# Side-chain replacements in a minibinder against a bacterial integrase

The starting design is a 66-residue minibinder, two helices joined by a loop, with no reliably predicted position on its target, a bacterial integrase (possibly a single domain). All structures and binding outcomes here come from computation, not measurement.

Target sequence: MPKKAFTTEQIKTLREHYAKRELDTLLLHIGPDTLLRAGDLLQLNVGDVIRNGKALETVRVTQKKTGKKTLPMPLSELTRMKMEYWLWNVPPERPLLLSQRRTISRISDRGLRKTIDKWCQVLGVRLDDYGVHSLRKALPTMIYQETRDIESVRRLLGHQNVTATSAYLGIDDTMALDLAREYQIV

Starting design: MSKEEKLKQIKEYLDDIKYIRDTVEFMVDLLKDRSKEEFETLRKRFEKEGQKDIRKYERRIEKILQ

A model of the two together, with the target as the first chain:
């Protein structure tokens, strides 16, 4: 069973809960906006999202896994406000997402996992149902549910074909059967 | 779109506008312990950025009312 996507309402709840915590706020805004895989997300530096105290309008990276550049993913105005609040006068070479431990260092894969687990506890959901991809899945899942436009979602995720996108979103036959029932010829 | 569907959608957009205004107010309140220079610079940016988002939803409402 693939891991669940965080819903828009769950993300809003977490953003409110962690409104005064830098790491969680940056993850909960930049993650959904950029759709970066964890390996690329965790490698961002402050200068990749904000320069001279002004948040950039887009984020584009060369993906570690494929070597291919992402789309220039737009940052929402809300995300840009949060980055300007938290990262005003922060040196551009600083890692964007810091470990919550003793020194200024980049958060690890394990640190991200612990953060996700902490979010699940706040939401009152099962830890086993969520993982590092649950944040990345949020926007594409919502877009698919609202529009049924899997080709646009494929492009946003950088997938070669819709089969990969369908598997990523956990799409099953139930939606197709519901459509057949709705549009039966009478 | 039915009259009921249009009204529901407009209400959702108005709720989004309210959320944006509340968020800007909250973010500006967080700045009150910052230096005067930082406060003035960021307050103006947050208000401008918030207005850009609000304008997006206002245009969506205008389109429904068209």
């Amino acid at each position: 069973m693939p891991k669940k996507a965080f819903t828009t309402e769950q993300i809003k709840t977490l953003r409110e809960h962690y409104a005064k915590r830098e790491l969680d706020t940056l993850l909960l805004h930049i993650g959904p906006d950029t759709l970066l895989r964890a390996g690329d997300l965790l490698q961002l530096n402050v200068g990749d999202v904000i320069r001279n105290g002004k948040a950039l309008e887009t984020v584009r990276v060369t993906q570690k896994k494929t070597g291919k550049k992402t789309l220039p993913m737009p940052l929402s105005e809300l995300t840009r406000m949060k980055m300007e609040y938290w990262l005003w006068n922060v040196p551009p070479e600083r890692p964007l997402l810091l470990s919550q431990r003793r020194t200024i260092s980049r958060i690890s894969d394990r640190g991200l996992r612990k953060t996700i687990d902490k979010w699940c506890q706040v939401l009152g959901v099962r830890l086993d149902d969520y993982g590092v991809h649950s944040l990345r899945k949020a926007l594409p899942t919502m877009i698919y549910q609202e529009t049924r436009d899997i080709e646009s979602v494929r492009r946003l995720l950088g997938h070669q074909n819709v089969t990969a996108t369908s598997a990523y979103l956990g799409i099953d036959d139930t939606m197709a059967l519901d459509l057949a029932r709705e549009y039966q010829i009478v | 779109m039915s009259k009921e569907e249009k009204l529901k959608q407009i209400k959702e957009y108005l709720d989004d506008i309210k959320y944006i205004r509340d968020t800007v107010e909250f973010m500006v309140d967080l700045l009150k312990d910052r230096s005067k220079e930082e406060f003035e610079t960021l307050r103006k940016r947050f208000e401008k950025e918030g207005q850009k988002d609000i304008r997006k939803y206002e245009r969506r409402i205008e389109k429904i009312l068209q």

Each replacement is made in the working design, the best binder so far, and compared with it. Residues belong to the binder unless assigned to the target.

## 1. L42A

L42, in helix 2, has no contacts that can yet be assigned. Following L42A, predicted affinity decreases. The binder's position remains uncertain, so contacts cannot explain the loss.

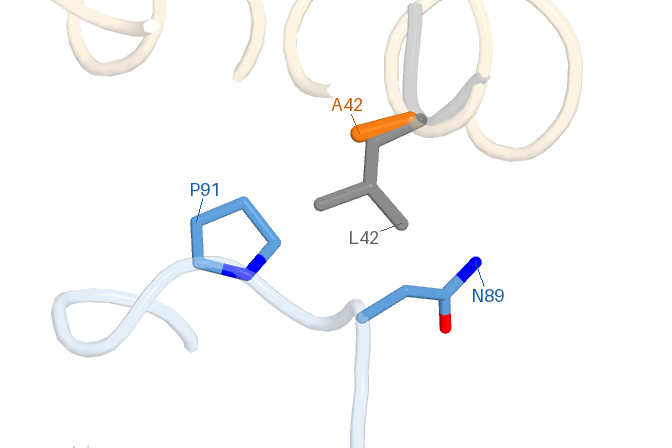
L42A near target N89 and P91, with the old binder laid onto the new pose (old side chain gray, new orange, target residues blue). Dashes in these pictures mark polar contacts in a single prediction; the description keeps to bonds found in a majority of the models.

## 2. D22K

D22, in helix 1, likewise has no assignable partners. Variant D22K shows a predicted gain in affinity and becomes the working design. The binder now adopts a defined position, although K22 makes no lasting target contact. The charge reversal may act indirectly.

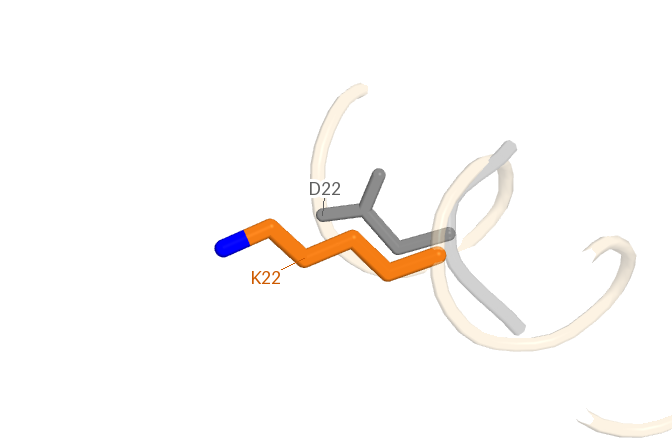
D22K, with no target residue close enough to draw.

## 3. L30F

L30, in helix 1, rests against target Y85. Once L30F is introduced, the design is predicted to be a much weaker binder. It can no longer be placed reliably, perhaps because a rigid ring does not fit the space that leucine fills.

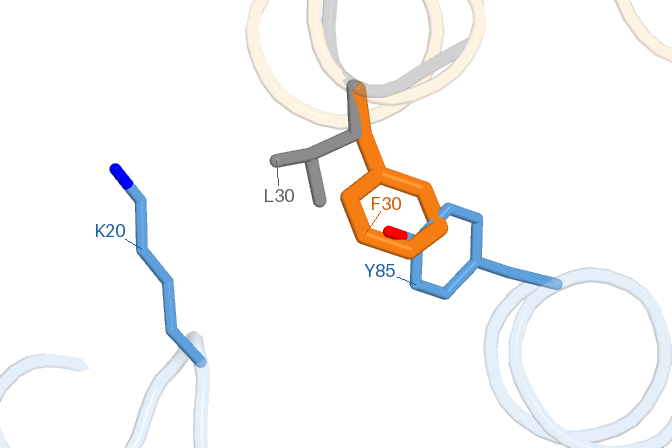
L30F laid onto the earlier pose, with target K20 and Y85.

## 4. R34K

R34, in the loop, lies against target Y85 and hydrogen-bonds to its backbone. R34K is computed to be strongly affinity-reducing. The binding position becomes uncertain despite the conserved charge, suggesting that arginine's reach or flat guanidinium group matters.

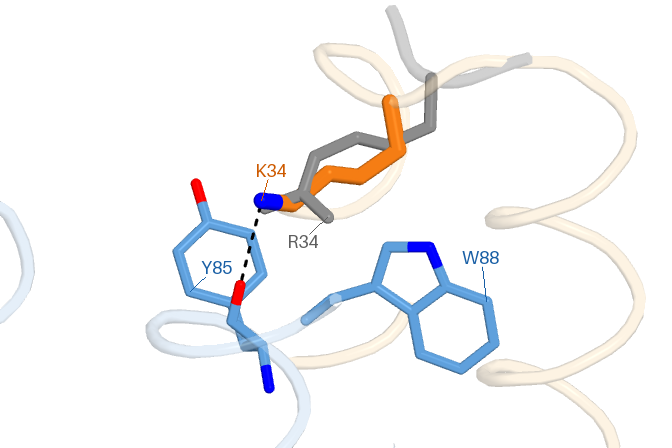
R34K with target Y85 and W88.

## 5. G50V

G50, in helix 2, only grazes target M81. If G50V is made, the binder is expected to bind far worse. No dependable arrangement emerges; valine's branched side chain probably crowds a closely fitted spot.

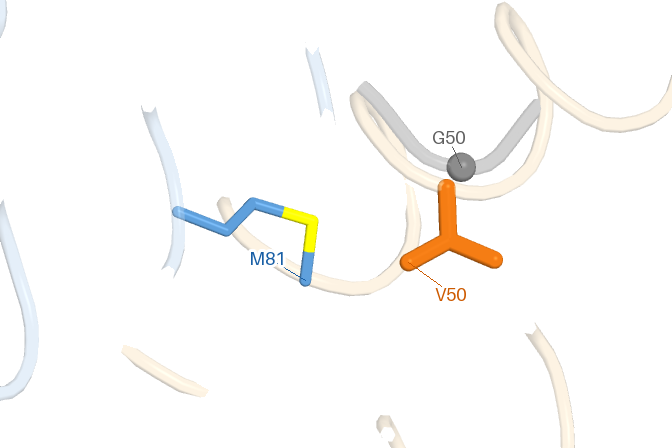
G50V with target M81.

## 6. D53E

D53, in helix 2, contacts target E77. Once D53E is in the sequence, predicted affinity is much higher, and the replacement is kept.

E53 retains the contact and adds a hydrogen bond to the backbone of target E77. Its extra methylene plausibly supplies the reach, outweighing repulsion between the two acids. Elsewhere, M27 meets target M81, while T41 and L42 leave target W88 and E84, respectively.

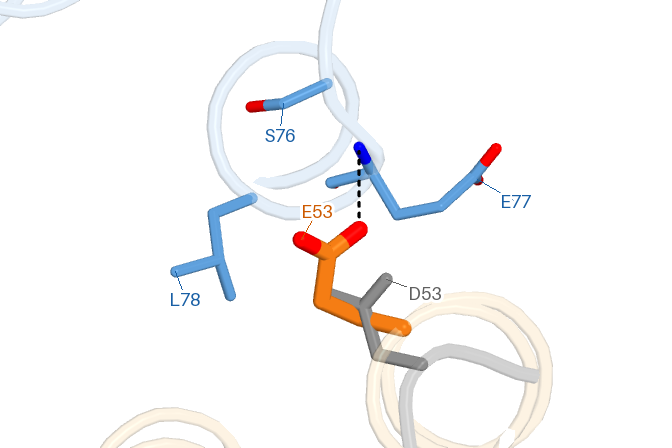
D53E with target S76, E77 and L78.

## 7. D16E

D16, in helix 1, forms a salt bridge with target K12. Following D16E, predicted affinity is roughly maintained, and D16 stays. E16 preserves the bridge but approaches the like charge of target E9, so extra length seems to offer nothing.

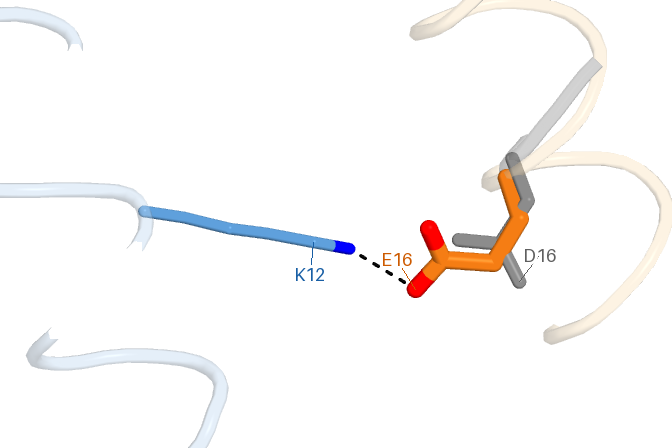
D16E with target K12.

## 8. R45H

R45, in helix 2, hydrogen-bonds to the backbone of target G53. Variant R45H shows a large predicted loss in affinity. The binder's placement becomes unresolved, possibly because the shorter, mostly neutral histidine cannot reproduce arginine's interactions.

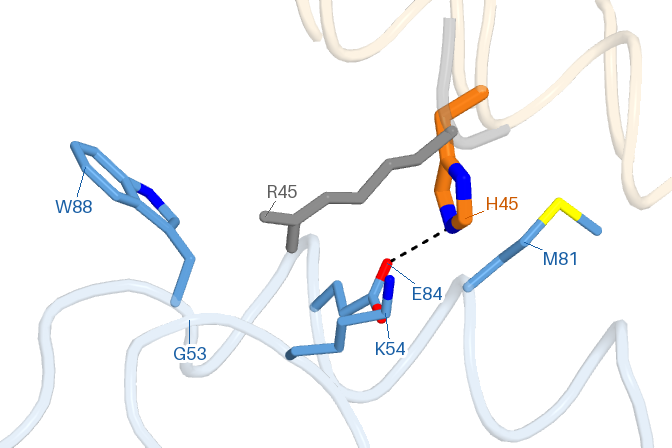
R45H with target G53, K54, M81, E84 and W88.

## 9. R45D

R45D puts an acid in place of the same arginine, the partner of target G53. The design is predicted to become a weaker binder.

D45 forms a salt bridge with target K54 but sits near the like charge of target E84. T41, L42 and E49 gain packing, whereas Y19 and F26 lose contacts and E53 loses its hydrogen bond. The interface appears to shift at a net cost.

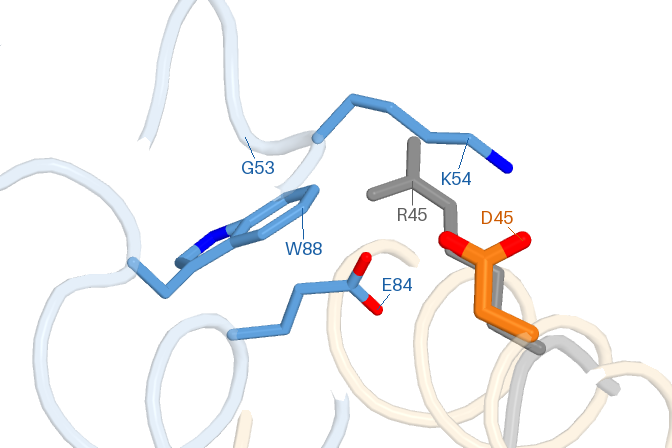
R45D with target G53, K54, E84 and W88.

## 10. L30M

L30M exchanges the leucine lying against target Y85 for methionine. It is computed to be affinity-enhancing and enters the working design.

M30 still touches target Y85, and T41 and L42 regain target W88 and E84. A flexible, unbranched chain may settle here more easily than either leucine or phenylalanine.

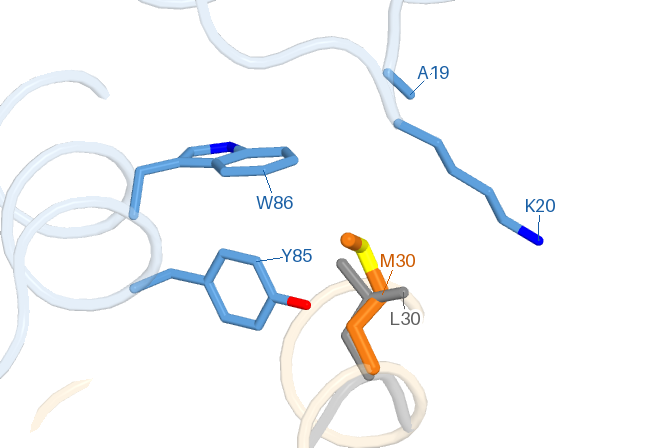
L30M with target A19, K20, Y85 and W86.

## 11. V24T

V24, in helix 1, sits against target M81. With V24T, the binder is expected to bind about equally well, and valine stays.

The similarly shaped threonine keeps that contact. Y19 and I20 gain packing on target K12 and L78, and K52 moves away from target R80, while T41 and L42 lose their regained contacts. These shifts may cancel.

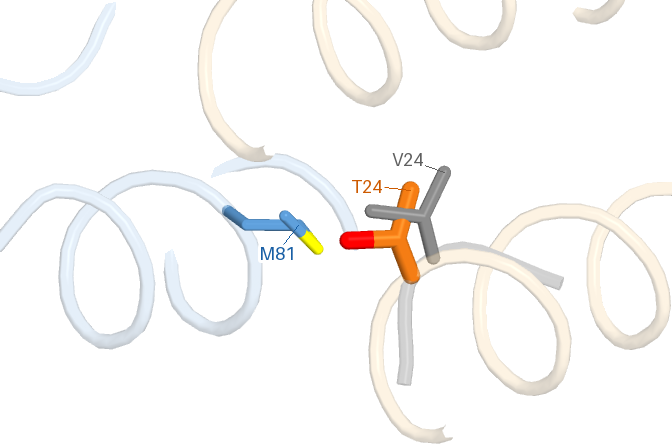
V24T with target M81.

## 12. E49L

E49, in helix 2, touches target M81 and forms a salt bridge with target R80, but lies near the target acids E77 and E84. With E49L in the sequence, predicted affinity is higher, and the replacement is carried forward.

L49 nestles against target E77, R80 and M81. Relief of repulsion and broader nonpolar contact probably outweigh the lost bridge. I20 and T23 also reach target L78, while R45 loses its hydrogen bond to target G53 and nears the like charge of target K54.

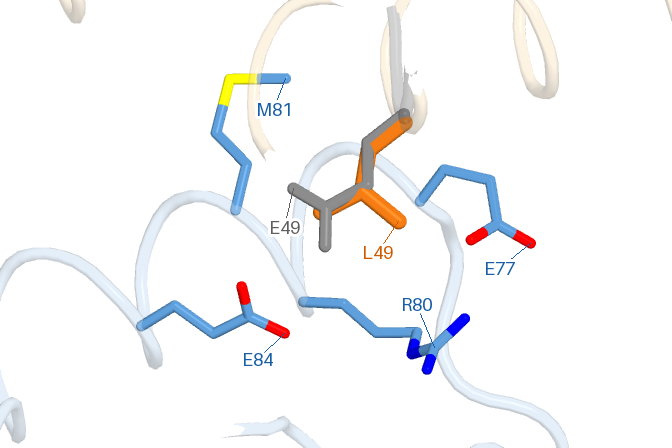
E49L with target E77, R80, M81 and E84.

## 13. S2K

S2, in the N-terminal loop, has no persistent target partner. Following S2K, predicted affinity is essentially maintained, and serine stays. K2 finds no partner either, consistent with a position outside the interface.

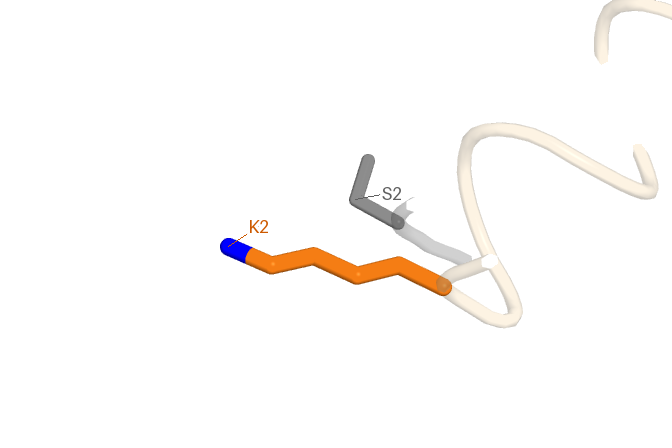
S2K, with no target residue close enough to draw.

## 14. D16K

D16K reverses the charge that pairs with target K12. The variant shows no appreciable change in predicted affinity and is not adopted.

K16 now faces a like charge and Y19 leaves target E16, but K52 gains a salt bridge with target E57. Either the original bridge contributes little or the new one compensates.

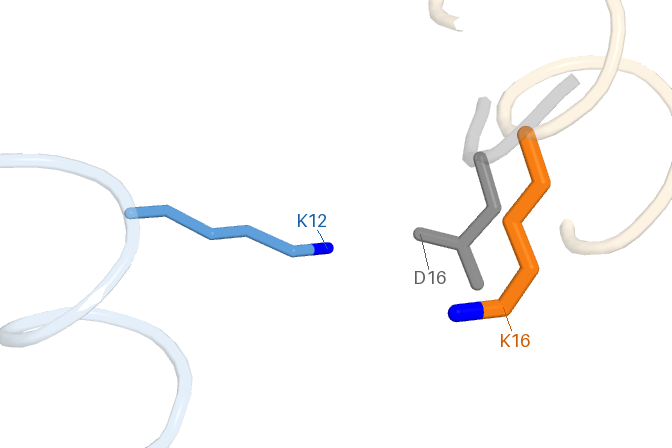
D16K with target K12.

## 15. L42M

L42 now lies against target E84 and W88. Once L42M is introduced, the modelled binding is neither clearly tighter nor weaker, and leucine stays.

M42 keeps only target W88, while R45 picks up target E84 and M30 reaches target K20. The packing seems merely redistributed.

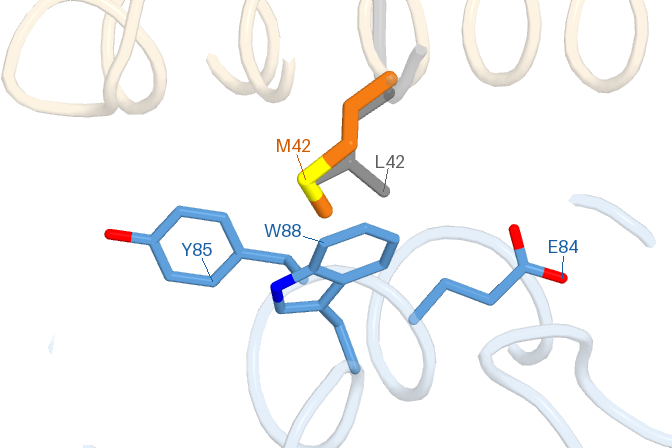
L42M with target E84, Y85 and W88.

## 16. G50N

G50N adds a polar side chain where glycine just brushes target M81. It is predicted to be strongly affinity-reducing. As with valine, the binder loses its defined position, which suggests a lack of room regardless of polarity.

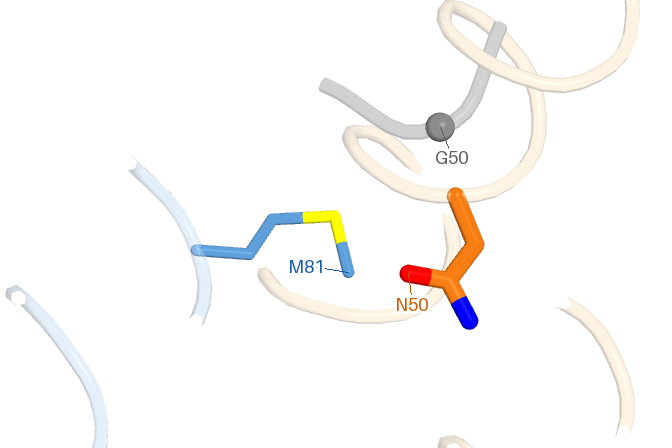
G50N with target M81.

## 17. F46Y

F46, in helix 2, contacts target M81 and Y85. If F46Y is made, the binder is expected to bind worse.

Y46 keeps only target M81, R34 loses both interactions with target Y85, and E38 leaves target W88. The added hydroxyl probably disturbs this cluster, and a new hydrogen bond from Y13 to target E146 apparently cannot compensate.

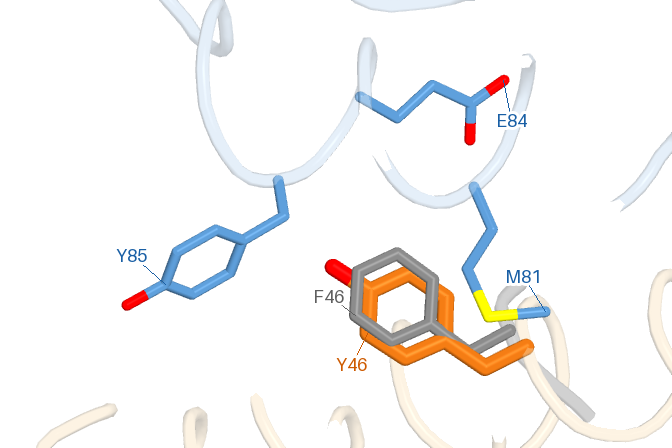
F46Y with target M81, E84 and Y85.

## The final design and the target's preferences

The best design is D22K+L30M+E49L+D53E. It is predicted to bind far better than the starting design, with a confidently modelled interface.

Final sequence: MSKEEKLKQIKEYLDDIKYIRKTVEFMVDMLKDRSKEEFETLRKRFEKLGQKEIRKYERRIEKILQ

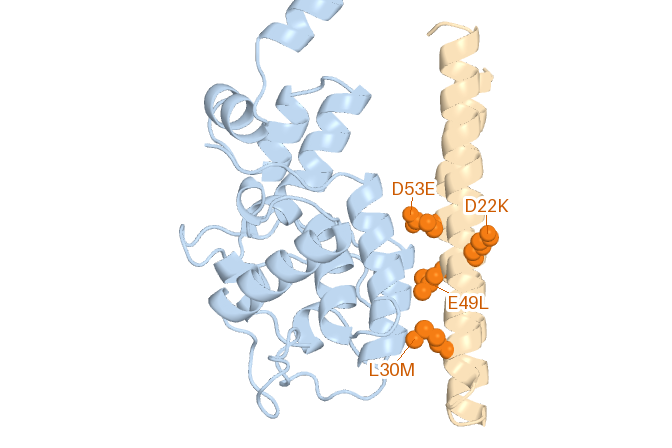
The final complex, with the target pale blue, the binder pale orange and the side chains that differ from the start as orange spheres.

The predictions favor a nonpolar face, built from both binder helices, over target L78, M81 and Y85. I20 and T23 cover target L78; V24, M27, F46 and L49 surround target M81; and M27, M30, L31 and F46 meet target Y85. Methionine is preferred at position 30, phenylalanine at 46 and leucine over glutamate at 49. Position 42 accepts leucine or methionine beside target W88, and position 24 accepts valine or threonine.

Around this face, the predictions favor long polar side chains that reach the target backbone: R34 to target Y85 and E53 to target E77. Arginine is also preferred at 45, where it ends up paired with target E84, while K52 and K56 pair with target E77. Lysine is favored over aspartate at 22 for reasons the contacts do not show, and positions 2 and 16 tolerate the replacements tried.

The predictions argue against added bulk at G50, phenylalanine at 30, a hydroxyl on F46, lysine at 34 and histidine or aspartate at 45. Alanine at 42 is also disfavored, though it is tested only in the starting design.